A surface rich in carboxylates poses a hard problem for a binder. Acidic side chains hold water tightly and repel other acids, so burying them is costly unless they receive suitable partners. The site considered here mixed such residues with threonines and exposed aromatic rings, on the (S)-ureidoglycine aminohydrolase cupin domain-containing protein from Microbacteriaceae.

Target sequence: MVDSSTNALQPGGMIDALALSLDLAPADNVVAGTPHTGFYELMDTDGRSVGIWELGVGTVTDTEIDEVFVVISGSATVEFDDSDETLSLRPGSVGRLGAGMRTRWTVTETLRKIYIT

The binder was a nanobody, with this starting sequence: EVKLVESGGGLVQPGGSLRLSCAASGSISILSVMGWYRQTPGKQRDLVADITSSGATYYGDSVKGRFTISRDNTKNTVYLQMNSLKPEDTAVYYCYGRYHHQPEYWGQGTQVTVSS

Computed backbone of the complex, before any changes:
Amino acid sequence: MVDSSTNALQPGGMIDALALSLDLAPADNVVAGTPHTGFYELMDTDGRSVGIWELGVGTVTDTEIDEVFVVISGSATVEFDDSDETLSLRPGSVGRLGAGMRTRWTVTETLRKIYIT
Amino acid sequence: EVKLVESGGGLVQPGGSLRLSCAASGSISILSVMGWYRQTPGKQRDLVADITSSGATYYGDSVKGRFTISRDNTKNTVYLQMNSLKPEDTAVYYCYGRYHHQPEYWGQGTQVTVSS
């Protein structure tokens, strides 16, 4: 069972991000479906946060912050209000989000990502 | 532990103005996003406006042009200036804050009532 302390990911340690159970709640800003979502912070040191985020099948909107992410399971598309760009996410996708971007996430298979902010 | 304390709600006539404030305490780091949701009975909470620590803003369509969100990072406080208020703006307004993708901290809610 994973320790719930603020430093679950210690130097020399590891976490199985695919196997970890997250506490999920109904998502906010839902456009479609009834997705549940949650996160688990692995490390928060010197203004850097690393964690795991999950979003269930459905569509939500969000105001983004500066972030790099790596998708580890699931599938989704991300649309941006200020761009014609659409990201098609699958395991292995590495993406970058900027502070203030408005996004629409449409999840087709429950999506899990590692985020670094 | 981050705590959000709201103020500024109340009763106002149509066309009037109110200013909501929400101060965050107990945080060493400036919250990445602060903002406001509102909820009317029997309805889902709606995002009214939010603002990043760098000053980027978002407004829901029904309030754009009438409401202005701002923040003072030195006071860890977010403000919502609500002008040209309409009866449909009547709701409980919840301050929220977060470091990540979705709201993590909520205020107690403050009632705004727009009625003659």
């Amino acid at each position: 069972m994973v320790d719930s302390s603020t430093n679950a990911l210690q130097p020399g340690g590891m976490i199985d991000a695919l196997a970890l159970s997250l506490d999920l709640a109904p998502a906010d800003n839902v456009v479609a479906g009834t997705p549940h979502t949650g996160f688990y912070e692995l490390m928060d040191t010197d203004g850097r946060s690393v964690g795991i985020w999950e979003l269930g099948v459905g569509t939500v909107t969000d105001t983004e912050i500066d972030e790099v992410f790596v998708v580890i399971s699931g599938s989704a598309t991300v649309e941006f209000d200020d761009s014609d760009e659409t990201l098609s996410l699958r395991p292995g996708s590495v993406g970058r989000l900027g502070a203030g971007m408005r996004t629409r996430w449409t999840v087709t298979e429950t999506l899990r990502k590692i985020y670094i902010t | 532990e981050v705590k959000l304390v709201e103020s500024g709600g109340g009763l106002v006539q149509p066309g009037g103005s109110l200013r909501l404030s929400c101060a965050a305490s107990g945080s060493i780091s400036i919250l990445s996003v602060m903002g406001w949701y509102r909820q009317t009975p029997g309805k889902q909470r709606d995002l009214v406006a939010d603002i990043t620590s760098s000053g980027a803003t978002y407004y829901g369509d029904s309030v754009k042009g009438r409401f202005t969100i701002s923040r003072d990072n030195t006071k860890n406080t977010v403000y919502l200036q609500m002008n040209s208020l309409k009866p449909e703006d009547t709701a409980v307004y919840y301050c929220y804050g977060r470091y990540h993708h979705q709201p993590e901290y909520w205020g107690q809610g403050t009632q705004v009532t727009v009625s003659s």

All structures were computed, and every statement about binding is a prediction from a modelled interface rather than a measurement. Residues are numbered sequentially along each chain, not by an antibody scheme. Each variant was built on the template, meaning the best design so far, and compared with it.

## R98S

The binder's R98, in CDR3, was shortened to serine. Its contacts were unknown, because the starting design could not be placed reliably on the target. The variant was predicted to bind worse and was dropped. It had no reliable placement either, so no contact explained the result, although losing a positive charge may be unhelpful near so many acids.

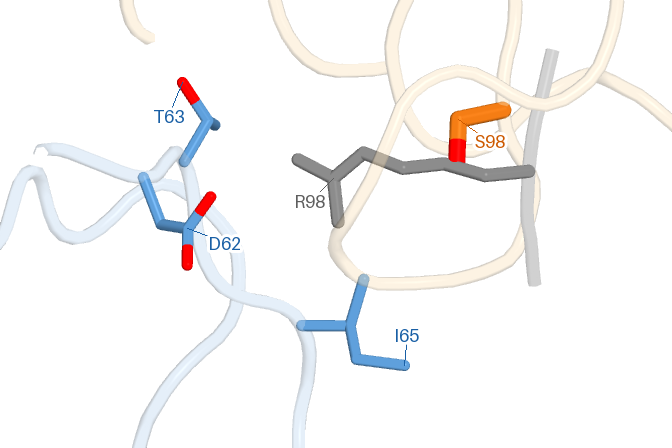
R98S is shown near target D62, T63 and I65, with the old side chain gray, the new one orange and target residues blue. Here and below, any dashes link polar atoms that lie close in one sampled model; the discussion ignores those that don't recur across predictions.

## H100K

Lysine replaced H100 in CDR3, another residue whose partners could not yet be assigned. This variant was predicted to bind better and became the template. The model now settled on a pose in which K100 formed a salt bridge with target D44, hydrogen-bonded to S49 and lay against S49 and I65. Lysine is longer than histidine and more dependably charged, which probably helped it reach and pair with the acid.

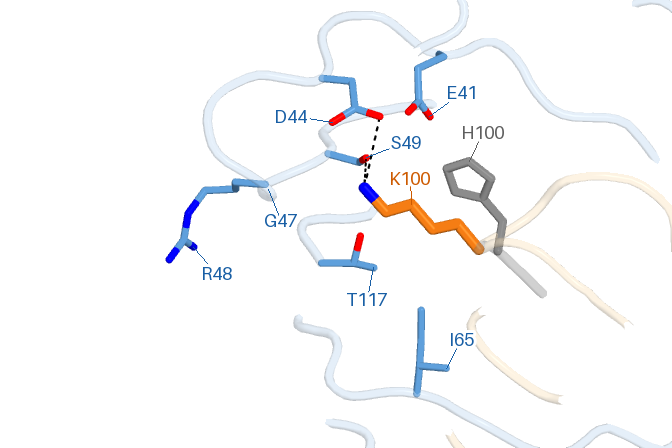
H100K is shown with target residues including D44, S49 and I65.

## Y99W

The neighbouring Y99, which only grazed target M1 and D44, was enlarged to tryptophan. Predicted binding was worse, and tyrosine stayed. W99 merely brushed D44, so the larger ring apparently added bulk without finding a surface to cover.

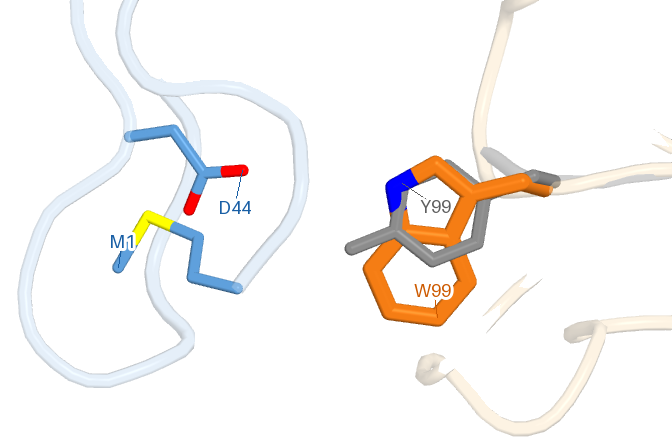
Y99W is shown beside target M1 and D44.

## E104F

E104 in CDR3 was changed to phenylalanine. The glutamate had hydrogen-bonded to target N29 and rested on D28, with its negative charge close to both D28 and D62. The variant was predicted to bind far better and was carried forward.

F104 lay against D28 and N29, and its backbone hydrogen-bonded to D28, as did the binder's framework residue W106. Binder R98 lost a hydrogen bond to the target's T63 backbone, and binder P103 eased away from F39. Relief of charge repulsion and the new ring contact could both have contributed.

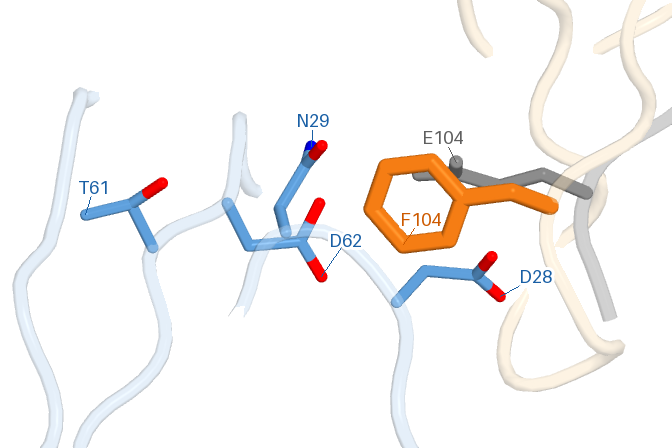
E104F is shown with target D28, N29, T61 and D62.

## Y58N

In CDR2, asparagine replaced Y58, which had hydrogen-bonded to target D81 and leaned on R102. The prediction was for better binding, and N58 joined the template. It kept the R102 contact and hydrogen-bonded to the backbone of target G100 instead of D81, while binder F104 lost its backbone bond to D28. The short amide may have suited this spot because a backbone group is a less mobile partner than a side chain.

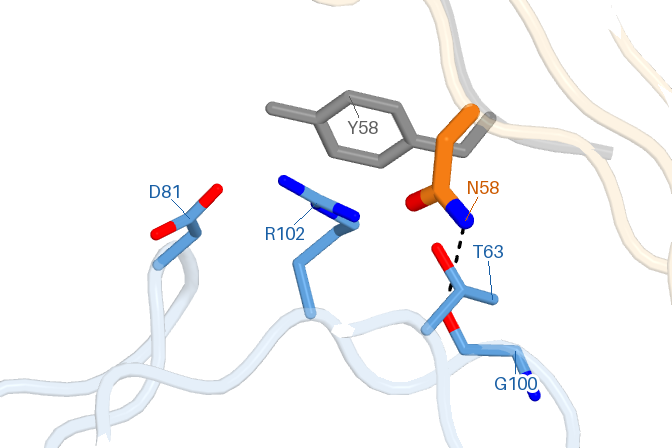
Y58N is shown with target T63, D81, G100 and R102.

## P103V

P103 in CDR3, in only faint contact with target F39, became valine. The variant was predicted to bind worse and was set aside. V103 did settle against F39, binder A56 met target A99, and binder R98 gained contacts with D62 and the T63 backbone. However, framework Y37 lost its hold on target N29, and framework Q44 lost a hydrogen bond to the target's V30 backbone. These distant losses may have outweighed the local gain.

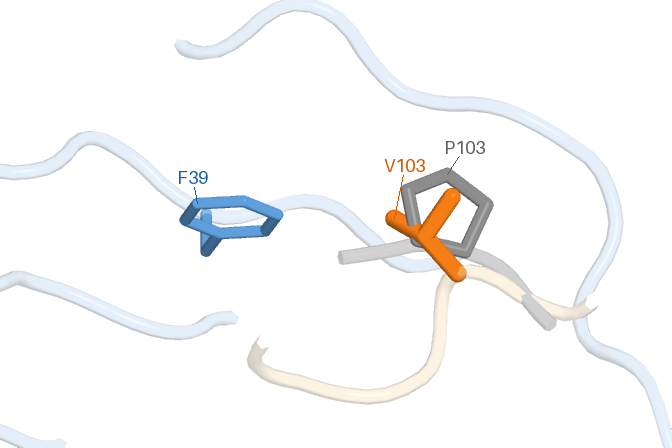
P103V is shown against target F39.

## Y99D

Aspartate was next placed at binder position 99, where tyrosine skimmed target D44. Predicted binding was about the same, so the template stood. D99 made no lasting contact with the target, which suggests that the tyrosine had contributed little and that the new acid could stay clear of D44.

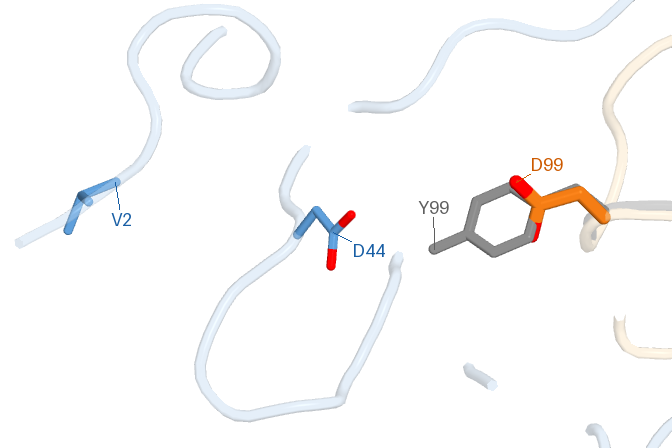
Y99D is shown near target V2 and D44.

## T52F

T52 in CDR2, which sat against target A99, was replaced by phenylalanine. This variant was predicted to bind far worse and was discarded. The model could no longer place the binder with confidence. A plausible reading is that a space fitting threonine had no room for a benzene ring, though the lost hydroxyl may also have mattered.

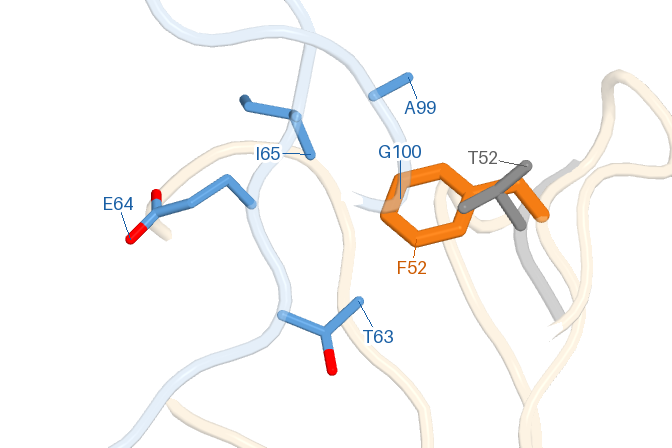
T52F is shown with target T63, E64, I65, A99 and G100.

## H101I

Isoleucine replaced H101 in CDR3. The histidine had nestled against target F39, W53 and Y115 and hydrogen-bonded to E67. Far worse binding was predicted, and histidine was retained. I101 still touched F39 and Y115, but not W53 or E67, and the pose shifted, with binder F104 leaving N29. A flat, polar ring can both lie against aromatics and bond to an acid, a combination that isoleucine cannot offer and this patch seemed to favor.

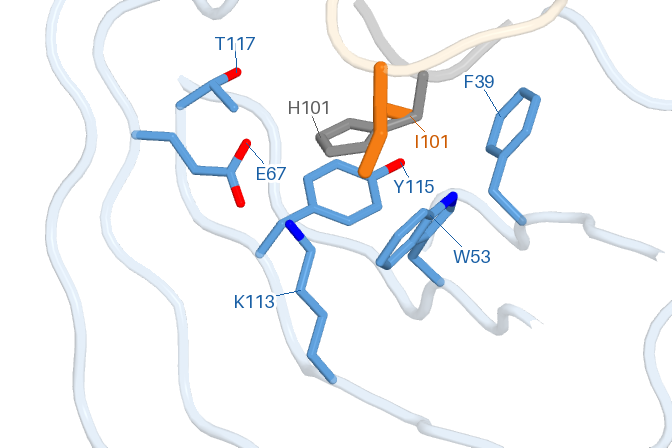
H101I is shown among target residues including F39, W53, E67 and Y115.

## I28M

I28 in CDR1, which had no persistent target contact, was changed to methionine. Predicted binding was essentially unchanged, and the mutation was not adopted. M28 also stayed off the target, as one would expect of a position outside the interface.

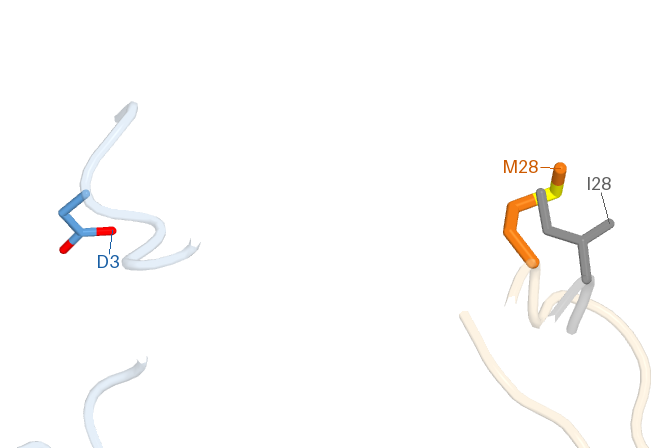
I28M is shown with target D3.

## I28M, Y99D and P103V

This variant combined I28M, Y99D and P103V. In the template, I28 was clear of the target, while Y99 and P103 lightly touched target D44 and F39, respectively. The combination was predicted to bind better, and all three mutations entered the template.

V103 rested on F39, whereas M28 and D99 had no stable partners. Binder S32 gained contact with I65, and binder R98 formed a salt bridge with E64 and a hydrogen bond to the T63 backbone. Binder Q44 lost its bond to the V30 backbone, and binder H101 let go of W53 and E67. None of these mutations had helped alone, so none can take the credit. Together they may have let CDR3 sit differently.

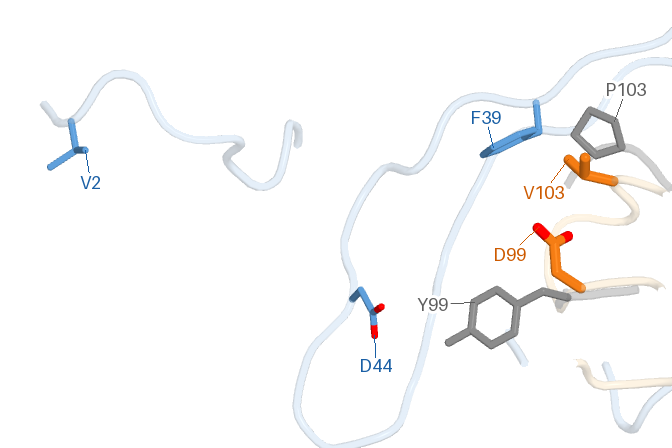
P103V and Y99D are shown with target V2, F39 and D44.

## D50G

D50 in CDR2 lay against target T63 and hydrogen-bonded to it. With glycine in its place, the variant was predicted to bind far worse, and aspartate was kept. G50 made no sustained target contact. Removing the side chain took away shape, charge and a hydrogen bond at once, so this variant could not separate their roles.

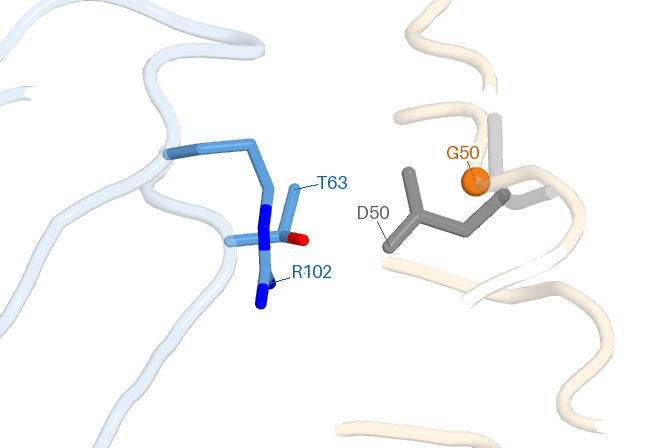
D50G is shown with target T63 and R102.

## Q102M

Methionine replaced the binder's Q102, which had rested on target W53 and hydrogen-bonded to W53 and D62. The prediction hardly moved, and glutamine remained. M102 lost those hydrogen bonds but lay against both W53 and Y115. Extra nonpolar contact apparently made up for the polar loss.

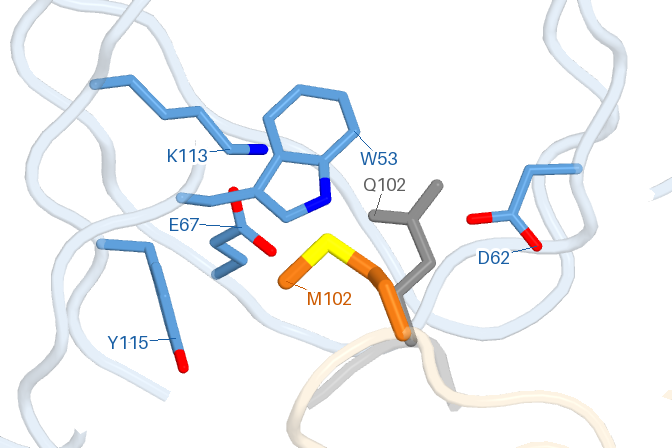
Q102M is shown with target residues including W53, D62 and Y115.

## D50S

Serine was substituted for D50, the binder's hydrogen-bonding partner for target T63. The variant was predicted to bind far worse and was rejected. No dependable pose emerged. A small hydroxyl evidently could not stand in for the carboxylate, perhaps lacking its reach or its charge.

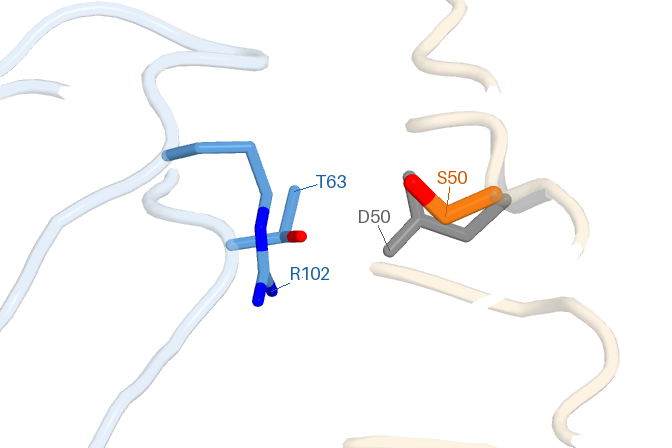
D50S, laid onto the template's pose, is shown with target T63 and R102.

## V33I

V33 in CDR1, also in contact with target T63, was lengthened to isoleucine. Predicted binding became far worse, so valine stayed. I33 touched both T63 and I65. Binder R98 also reached I65, and binder Q44 and K100 gained hydrogen bonds involving backbone groups. Yet the binder's S32 came off I65, its K100 off S49 and its H101 off F39. The extra carbon probably crowded a close fit and displaced contacts worth more than those it brought.

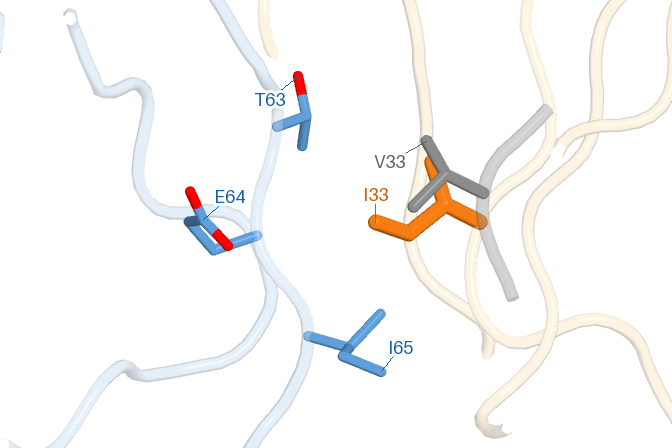
V33I is shown with target T63, E64 and I65.

## D50N

Asparagine, similar in shape to aspartate but neutral, replaced D50 at its contact with target T63. The variant was predicted to bind far worse and was not kept. The binder had no well-defined placement. Since glycine, serine and asparagine all fell short, the carboxylate itself seemed to matter, perhaps as a strong hydrogen-bond acceptor or through attraction to the nearby target R102.

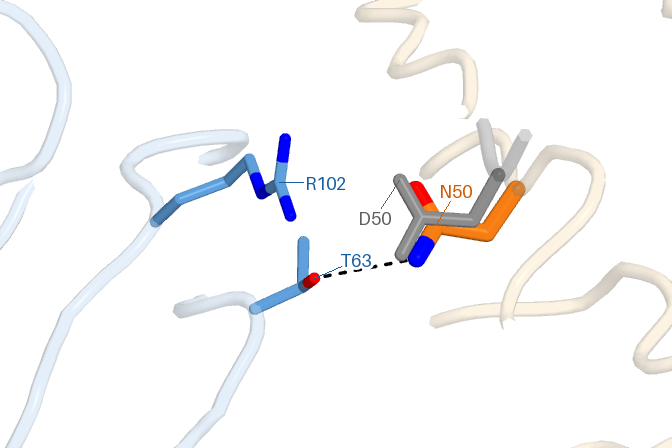
D50N is shown with target T63 and R102.

## F104N

The binder's F104, lying against target D28, was changed to asparagine. The model predicted far worse binding, and phenylalanine was preserved. N104 still touched D28 and even hydrogen-bonded to it, while binder Q102 traded its bond to D62 for one to E67. Because this neutral residue also fared poorly, the earlier gain from E104F probably reflected the broad nonpolar ring as well as any relief from repulsion.

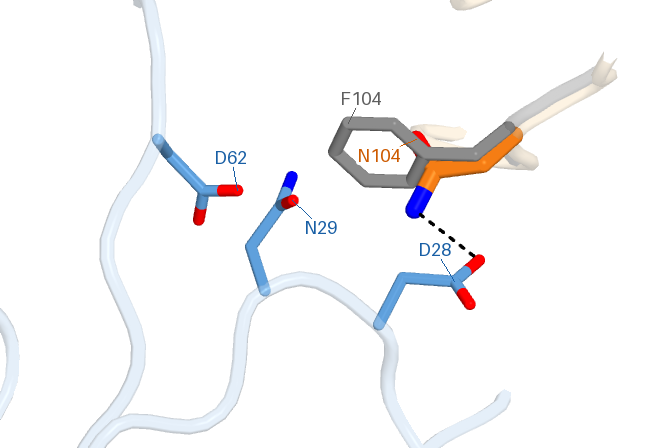
F104N is shown with target D28, N29 and D62.

## V103T

Threonine replaced the binder's V103, which rested on target F39. The variant was predicted to bind about as well as the template, which was left unchanged. T103 has valine's branched shape but only brushed F39, suggesting that close nonpolar contact here added little.

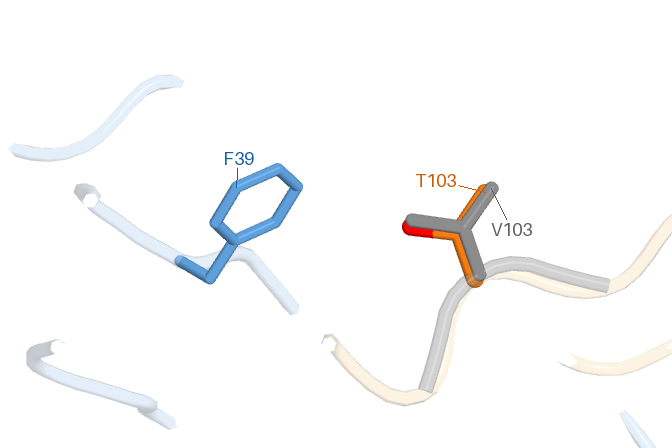
V103T is shown against target F39.

## What the target wants from a binder

The best design overall carried I28M, Y58N, Y99D, H100K, P103V and E104F. It had a confidently modelled interface and was predicted to bind far better than the starting nanobody.

Final sequence: EVKLVESGGGLVQPGGSLRLSCAASGSMSILSVMGWYRQTPGKQRDLVADITSSGATNYGDSVKGRFTISRDNTKNTVYLQMNSLKPEDTAVYYCYGRDKHQVFYWGQGTQVTVSS

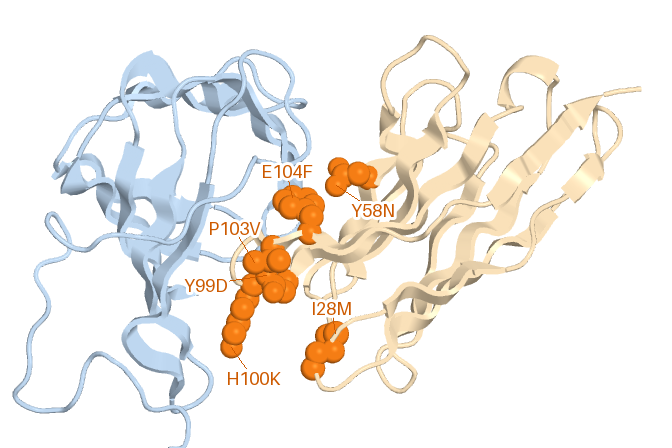
The whole final complex is shown with the target pale blue, the binder pale orange and the side chains that differ from the start as orange spheres.

In CDR3, the predictions favored positive charges facing the target's acids, with K100 paired to D44 and R98 to D62 and E64. They favored a polar ring at binder position 101, where histidine finally lay against target F39 and hydrogen-bonded to E41 and Y115. At position 104 they favored an aromatic ring against target D28, which framework W106 also engaged.

In CDR1 and CDR2, the predictions favored compact side chains: V33 and the carboxylate of D50 at target T63, T52 against A99, and N58 at the G100 backbone. Binder positions 28 and 102 tolerated methionine, 99 tolerated aspartate and 103 tolerated threonine, although the effect of valine at 103 depended on the surrounding sequence.

The changes to avoid, according to these predictions, were added bulk at binder positions 33, 52 and 99, loss of the acid at 50, an aliphatic residue at 101, and an acid or small amide at 104. A new contact was no guarantee of better predicted binding, and each had to be weighed against what shifted elsewhere.